Scientist: A tyrosine stands out on the strands that form this site on the AGAO-like N2 domain-containing protein from Oomycota. The target sequence, possibly a single domain, is: MCPHSTPSAAPSSVIHPLDPITADEVQSMKQILADAGYAGSSLRYSYVMLREPDHATLDKFCSGDPVPREIGVLLLDQNTNVAREMVVDIPTRSIVY

The starting minibinder, 86 residues long, is: SSEEEDLRLYREIGERVARELGVEPPEIYPSVEEAPPEDREVYREILRRMGGEGFRVRHRGNYLVIPPAEYNSPEAIEELFKLFLN

Co-folded model of the target and the binder:
């Protein structure tokens, strides 16, 4: 853990890896999924949670290096009953898993 | 915050969003054991897949598990309810 940072004390323009998910991040997550084809009235979000950073990520943040910000998502398609477990990385705007 | 404080917050936000969308409020349970028996296996499967914990939300036959408030800002929770109840 970086000795000079806390999850809630980060400046407003910099998100600490342990900070709670923001409304902007939820909007970005939705758009990233939509751009990948996961959109429509049949899709339901069953789970959305910050994927906790590991120690390597925290070390990179303290060094000032770019770090991932991953959101775990479970989507259910009501038309097909197919459930998809995905991880969305906000900074790279990619579906990692 | 305590489980009771989180439940109150989620109910407040969920009820407000439901009113704004013109739909009935969601059912929110702090544990699987407090959810209706017929819904418990669905919540357990969600929790098993995602490896997490949280509050169990049901609305019009749809299921959502919302993590404790320490993981989501209130504004993020509002956005999640808008996605879920719409």

How do they meet?

Colleague: That tyrosine, target Tyr47, lies against the binder's second helix. The binder's third strand pairs with target Ser46, while the following loop and third helix reach target Ile21 and a nearby helix. Every structure and outcome here is computed, with nothing measured.

Scientist: What happens if the binder takes methionine 50 to tryptophan and valine 65 to asparagine?

Colleague: Computed binding goes down. In the second helix, tryptophan keeps methionine's contacts and adds target Glu85. In the third strand, asparagine retains the backbone bond to target Ser46 and still touches target Tyr47. Bulk or polarity could be responsible, but neither swap is isolated.

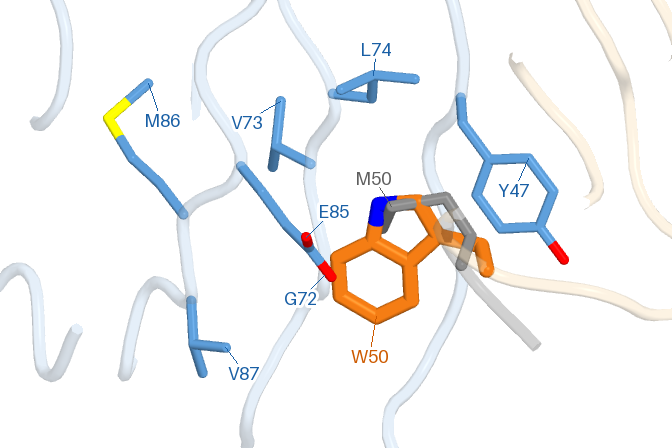
Methionine 50 to tryptophan, old side chain gray and new orange, with target residues including Tyr47, Leu74 and Glu85 in blue. The close-ups each come from a single predicted structure, whose polar contacts are dashed; some don't hold up in repeat predictions, and the text doesn't count them.

Scientist: And proline 37 to glutamate?

Colleague: Predicted affinity is essentially unchanged. Neither residue makes lasting contact with the target from this part of the second helix, and the starting design remains the current lead.

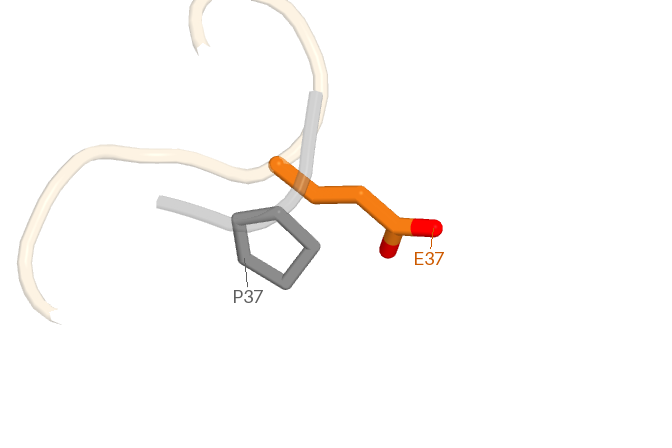
Proline 37 to glutamate, with no target residue near enough to show.

Scientist: How about arginine 49 to valine, further along that helix?

Colleague: It is predicted to impair binding severely. Arginine rests on target Leu74 and forms a salt bridge with target Glu85, whereas the variant has no reliable placement. Valine probably lacks both the reach and the charge this spot calls for.

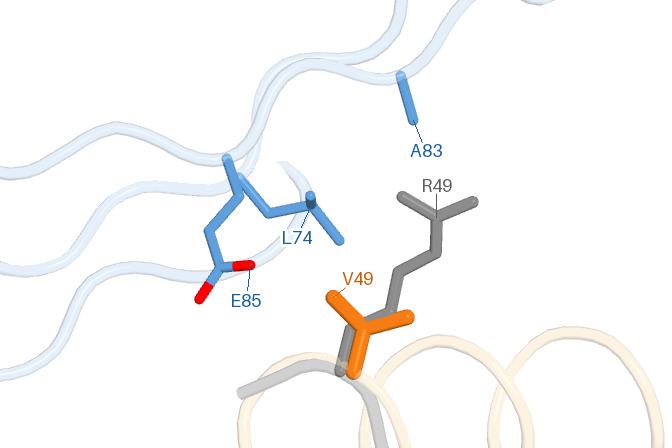
Arginine 49 to valine, beside target Leu74, Ala83 and Glu85.

Scientist: What about glutamate 70 to valine with glutamate 75 to aspartate?

Colleague: Predicted affinity increases, and this becomes the current lead. Before and after, loop position 70 only grazes target Pro20, as third-helix position 75 does target Ala23. Binder Glu79 gains packing against target Gln27, while binder Leu80 leaves target Val26. These shifts don't clearly explain the gain.

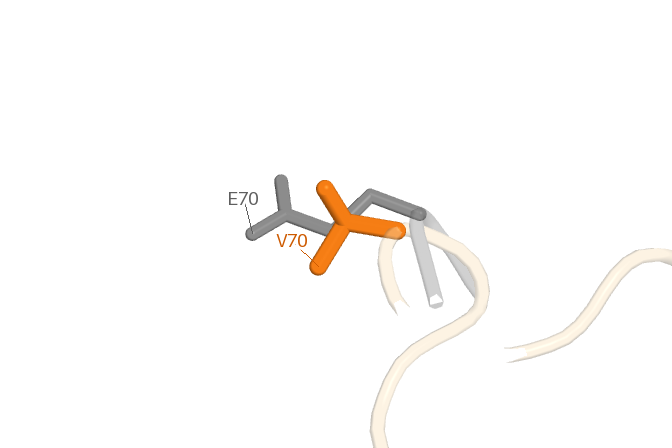
Glutamate 70 to valine, with no target residue within drawing range.

Scientist: On that background, what do arginine 49 to methionine and leucine 64 to arginine do?

Colleague: Computed binding goes down sharply, and no dependable complex emerges. Methionine cannot make the salt bridge to target Glu85, and a charge replaces the third-strand leucine that lay against target Ser46. Either could contribute.

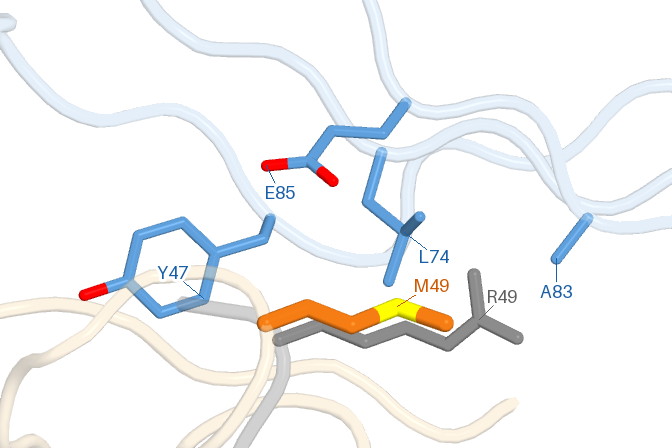
Arginine 49 to methionine, near target Tyr47, Leu74 and Glu85.

Scientist: What comes of asparagine 62 to glycine, in the third strand?

Colleague: The swap is computed to be favorable and joins the current lead. Asparagine touches target Arg44 and hydrogen-bonds to target Gln78, while glycine hardly reaches either. However, binder His59 and Arg60 gain backbone hydrogen bonds to that arginine, and binder Gly61 gains one to that glutamine. Glycine's small size and flexibility plausibly let the turn settle closer.

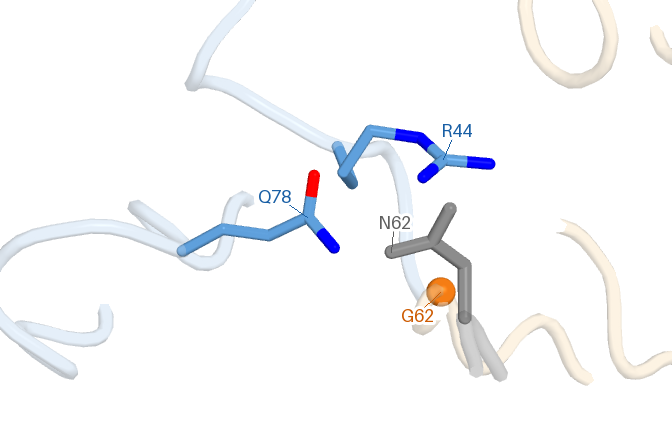
Asparagine 62 to glycine, with target Arg44 and Gln78.

Scientist: Suppose a trial pairs leucine 64 to phenylalanine with leucine 80 to valine?

Colleague: Predicted affinity decreases. Phenylalanine extends leucine's contact with target Ser46 to the stretch from Tyr45 to Val48, and third-helix position 80 trades target Val48 for Val26. Meanwhile, binder Tyr71 and Ser73 lose their backbone pairing with target Ile21, which may outweigh the added packing.

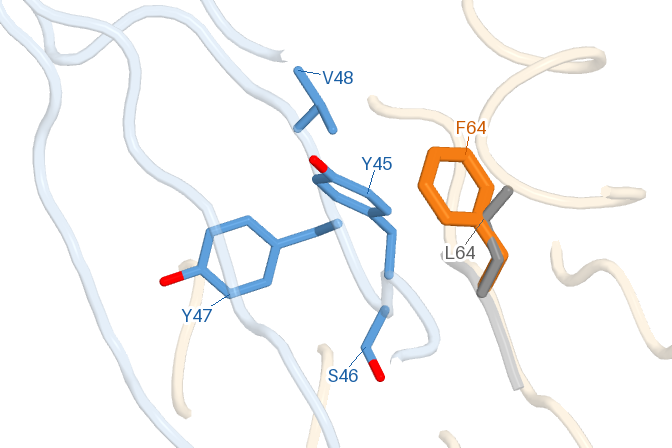
Leucine 64 to phenylalanine, along target Tyr45 through Val48.

Scientist: Does arginine 56 to valine matter?

Colleague: Computed binding stays about level, so the swap isn't kept. Neither residue engages the target steadily from the second strand. Backbone bonds from binder Gly61 to target Gln78 and binder Tyr71 to target Ile21 drop out at no evident cost.

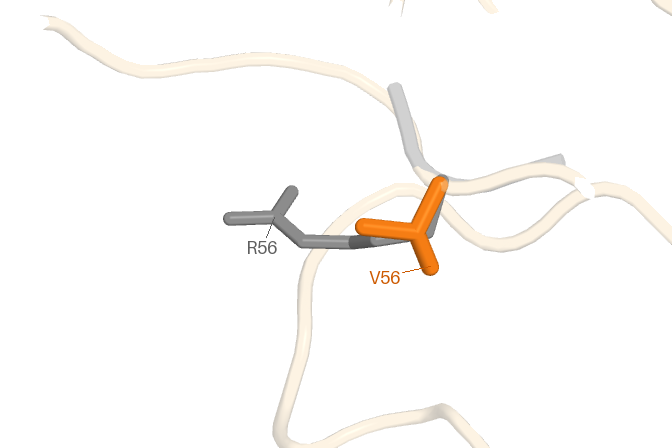
Arginine 56 to valine, with no target residue close enough to appear.

Scientist: And glycine 62 to aspartate?

Colleague: That is computed to be strongly unfavorable. Unlike glycine, aspartate makes a salt bridge with target Arg44 and a hydrogen bond with target Gln78, but the backbone bonds of binder residues 59 to 61 vanish. As with asparagine, a side chain here seems to obstruct the turn, even when its charge suits the target.

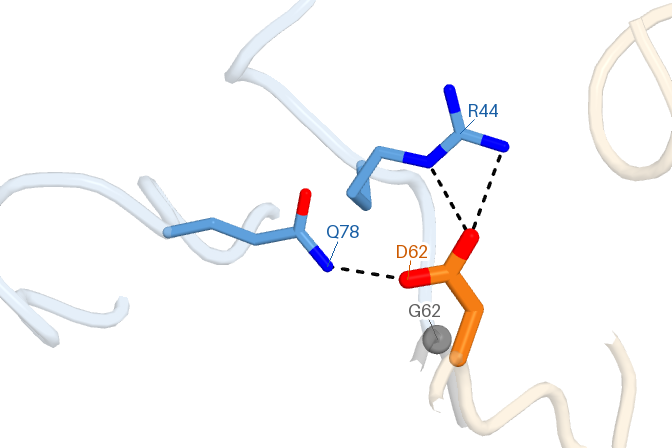
Glycine 62 to aspartate, next to target Arg44 and Gln78.

Scientist: What follows from valine 65 to methionine plus phenylalanine 84 to aspartate?

Colleague: Predicted affinity decreases steeply, leaving the binder's position uncertain. In the current lead, Val65 pairs with target Ser46, and third-helix Phe84 has a backbone bond to target Arg44. Crowding the strand or replacing an aromatic ring with a charge might disturb the fit.

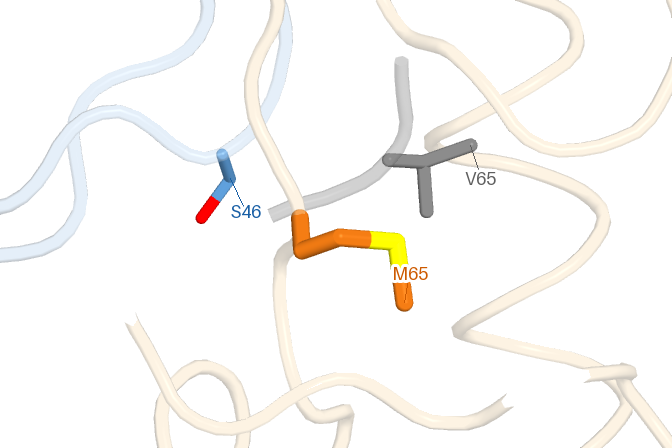
Valine 65 to methionine near target Ser46, with the variant overlaid on the earlier design's pose.

Scientist: How do isoleucine 46 to leucine and aspartate 75 to threonine fare?

Colleague: Together they are predicted to impair binding. Binder Ile46, in the second helix, spans target Ser46, Tyr47 and Leu74, but leucine misses the tyrosine. Position 75 still just brushes target Ala23. The altered branching may matter, though this trial can't separate the swaps.

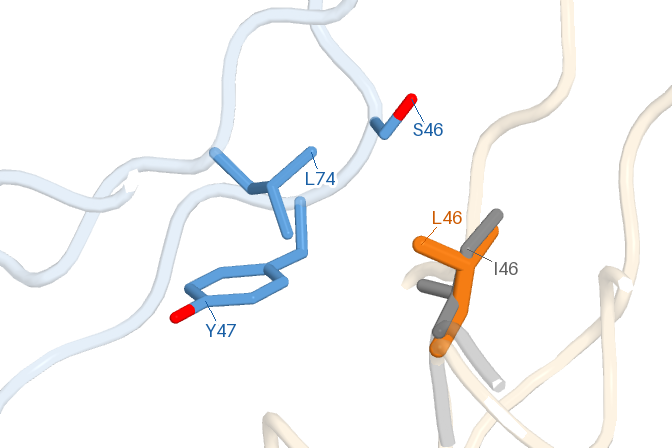
Isoleucine 46 to leucine, facing target Ser46, Tyr47 and Leu74.

Scientist: And isoleucine 46 to tryptophan with alanine 76 to leucine?

Colleague: Computed binding goes down a long way. Tryptophan also misses target Tyr47, and in the third helix, leucine keeps alanine's contact with target Ile21 but loses Thr22. Binder Arg49 comes off target Leu74 too. The extra bulk may hold the surfaces apart.

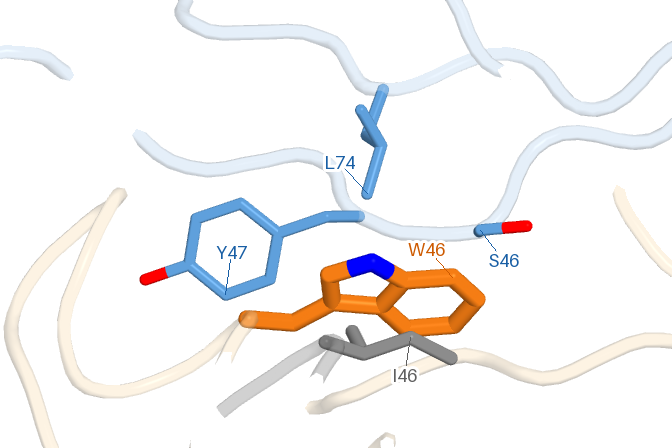
Isoleucine 46 to tryptophan, with target Ser46, Tyr47 and Leu74.

Scientist: What about isoleucine 46 to valine alone?

Colleague: It is computed to be unfavorable. Valine holds on to target Tyr47 but loses target Ser46 and Leu74. Of the residues tried here, only isoleucine appears to have the length and shape to span the patch.

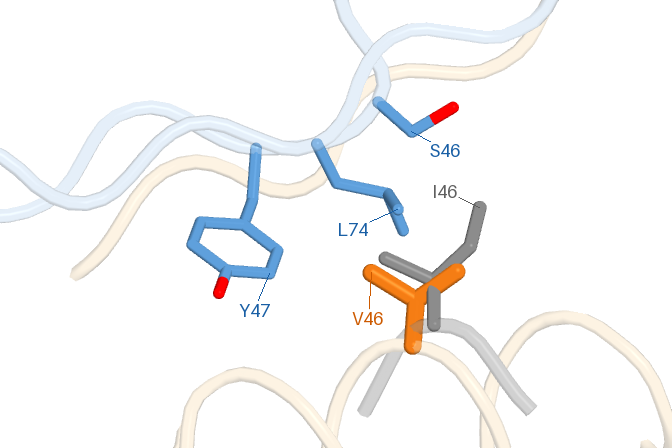
Isoleucine 46 to valine, beside target Ser46, Tyr47 and Leu74.

Scientist: In the loop before the third helix, what does serine 73 to phenylalanine do?

Colleague: Predicted affinity decreases. The ring meets target Pro20 and Thr22, and the backbone pairing with target Ile21 survives. Serine's additional hydrogen bond to that residue's backbone is gone, however, and the new packing apparently doesn't compensate.

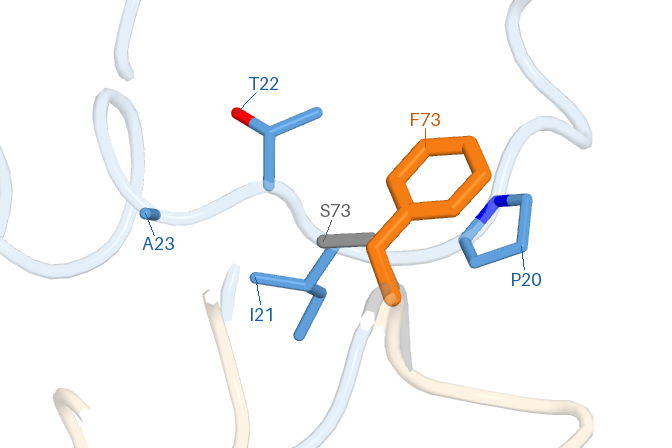
Serine 73 to phenylalanine, near target Pro20, Ile21 and Thr22.

Scientist: And arginine 60 to serine, back in the turn?

Colleague: Computed binding goes down. Both residues make the same backbone hydrogen bond to target Arg44, so the contacts leave this result unexplained.

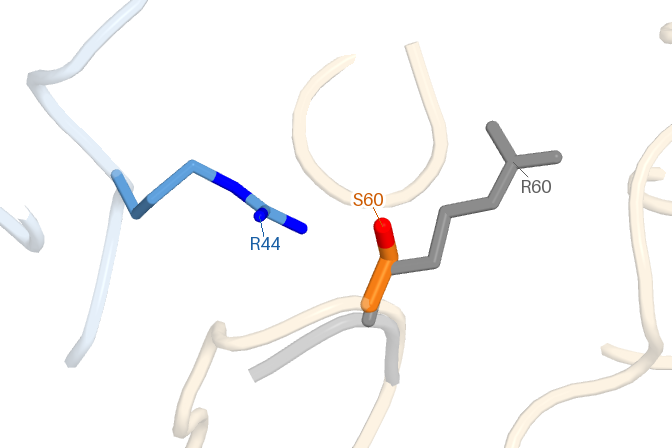
Arginine 60 to serine, alongside target Arg44.

Scientist: What if glycine 61 to threonine accompanies glutamate 79 to valine?

Colleague: The pair is predicted to impair binding greatly, with no trustworthy arrangement of the chains. Binder Glu79 lies against target Ala23, Val26 and Gln27, making a hydrogen bond to the glutamine that valine's side chain cannot supply. Threonine might also strain the turn where glycine bonds to target Gln78.

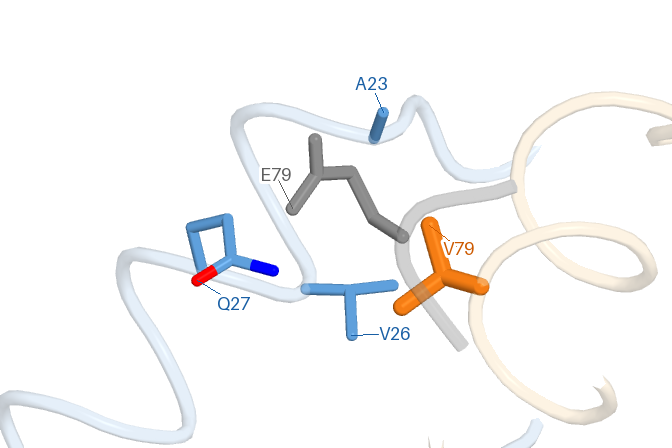
Glutamate 79 to valine, by target Ala23, Val26 and Gln27.

Scientist: How does serine 73 to alanine compare with the current lead?

Colleague: It is computed to be unfavorable. The backbone pairing with target Ile21 persists, but that residue loses serine's extra hydrogen bond and its contact with binder Ala76. Since small and large replacements both fall short, the hydroxyl probably matters.

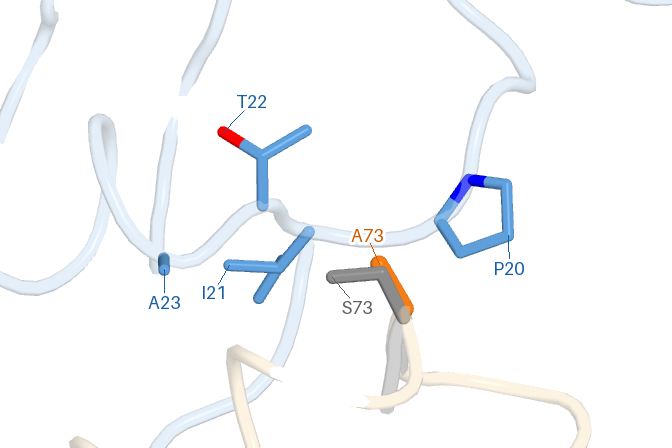
Serine 73 to alanine, with target Pro20 through Ala23.

Scientist: What about proline 37 to glutamate combined with glycine 61 to asparagine?

Colleague: Predicted affinity decreases. Asparagine keeps glycine's backbone bond to target Gln78 and leans on target Arg44, which loses its bonds to binder His59 and Arg60. Position 37 still has no steady contact, and that swap was neutral alone in the starting design, so asparagine is the likelier cause.

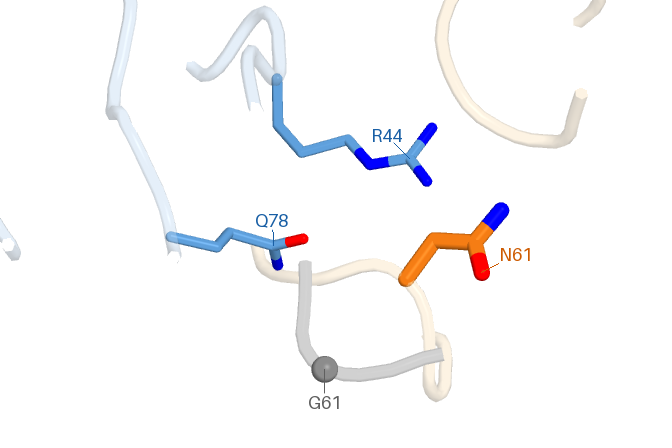
Glycine 61 to asparagine, near target Arg44 and Gln78.

Scientist: And leucine 64 to arginine with glutamate 79 to tyrosine?

Colleague: Computed binding goes down heavily. The new arginine still touches target Ser46 but brings a like charge up against target Arg44, and the turn's backbone bonds disappear. Tyrosine loses the contact with target Ala23 and the hydrogen bond to target Gln27. Repulsion and lost bonding could both play a part.

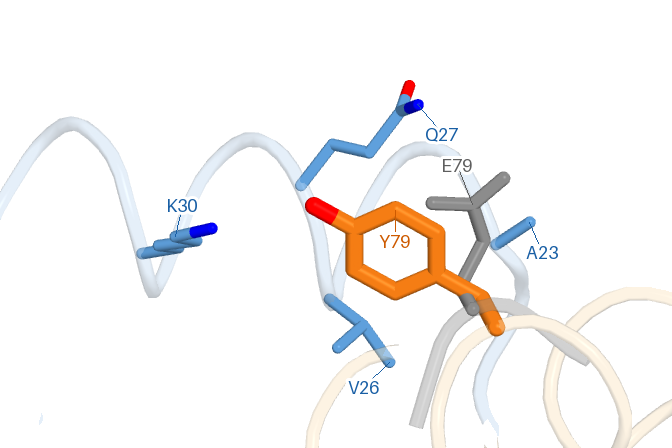
Glutamate 79 to tyrosine, among target Ala23, Val26, Gln27 and Lys30.

Scientist: Which design comes out best overall?

Colleague: The one carrying glutamate 70 to valine, glutamate 75 to aspartate and asparagine 62 to glycine, with predicted binding far better than the start. Its sequence is: SSEEEDLRLYREIGERVARELGVEPPEIYPSVEEAPPEDREVYREILRRMGGEGFRVRHRGGYLVIPPAVYNSPDAIEELFKLFLN

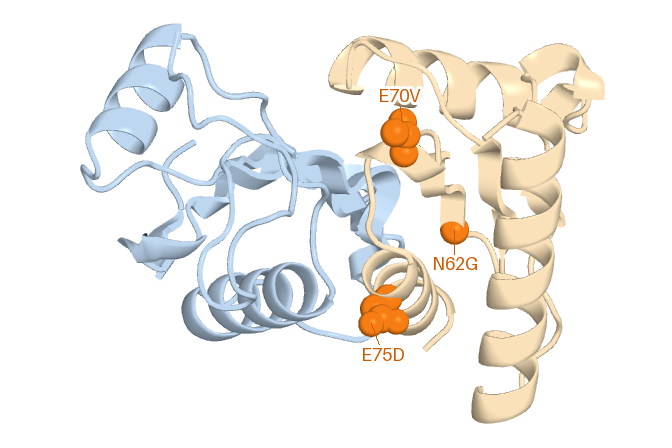
The whole final complex, target pale blue and binder pale orange, with side chains that differ from the start as orange spheres.

Scientist: So what does this target want from a binder?

Colleague: In the second helix, the predictions favor isoleucine at 46 to span target Ser46, Tyr47 and Leu74, and arginine at 49 to pair with target Glu85, with binder Met50 also covering the tyrosine. They favor glycines at 61 and 62, apparently so the turn can bond to target Arg44 and Gln78, followed by a strand with modest hydrophobic side chains at 64 and 65 along target Ser46.

They also favor serine at 73 for its hydrogen bond to target Ile21. Alanine at 76, glutamate at 79 facing target Gln27, and leucine at 80 on target Val48 look suitable, though that evidence comes from paired swaps. They argue against removing the charge at 49, putting positive charge beside target Arg44, and adding side-chain contacts at the expense of the backbone hydrogen bonds around them.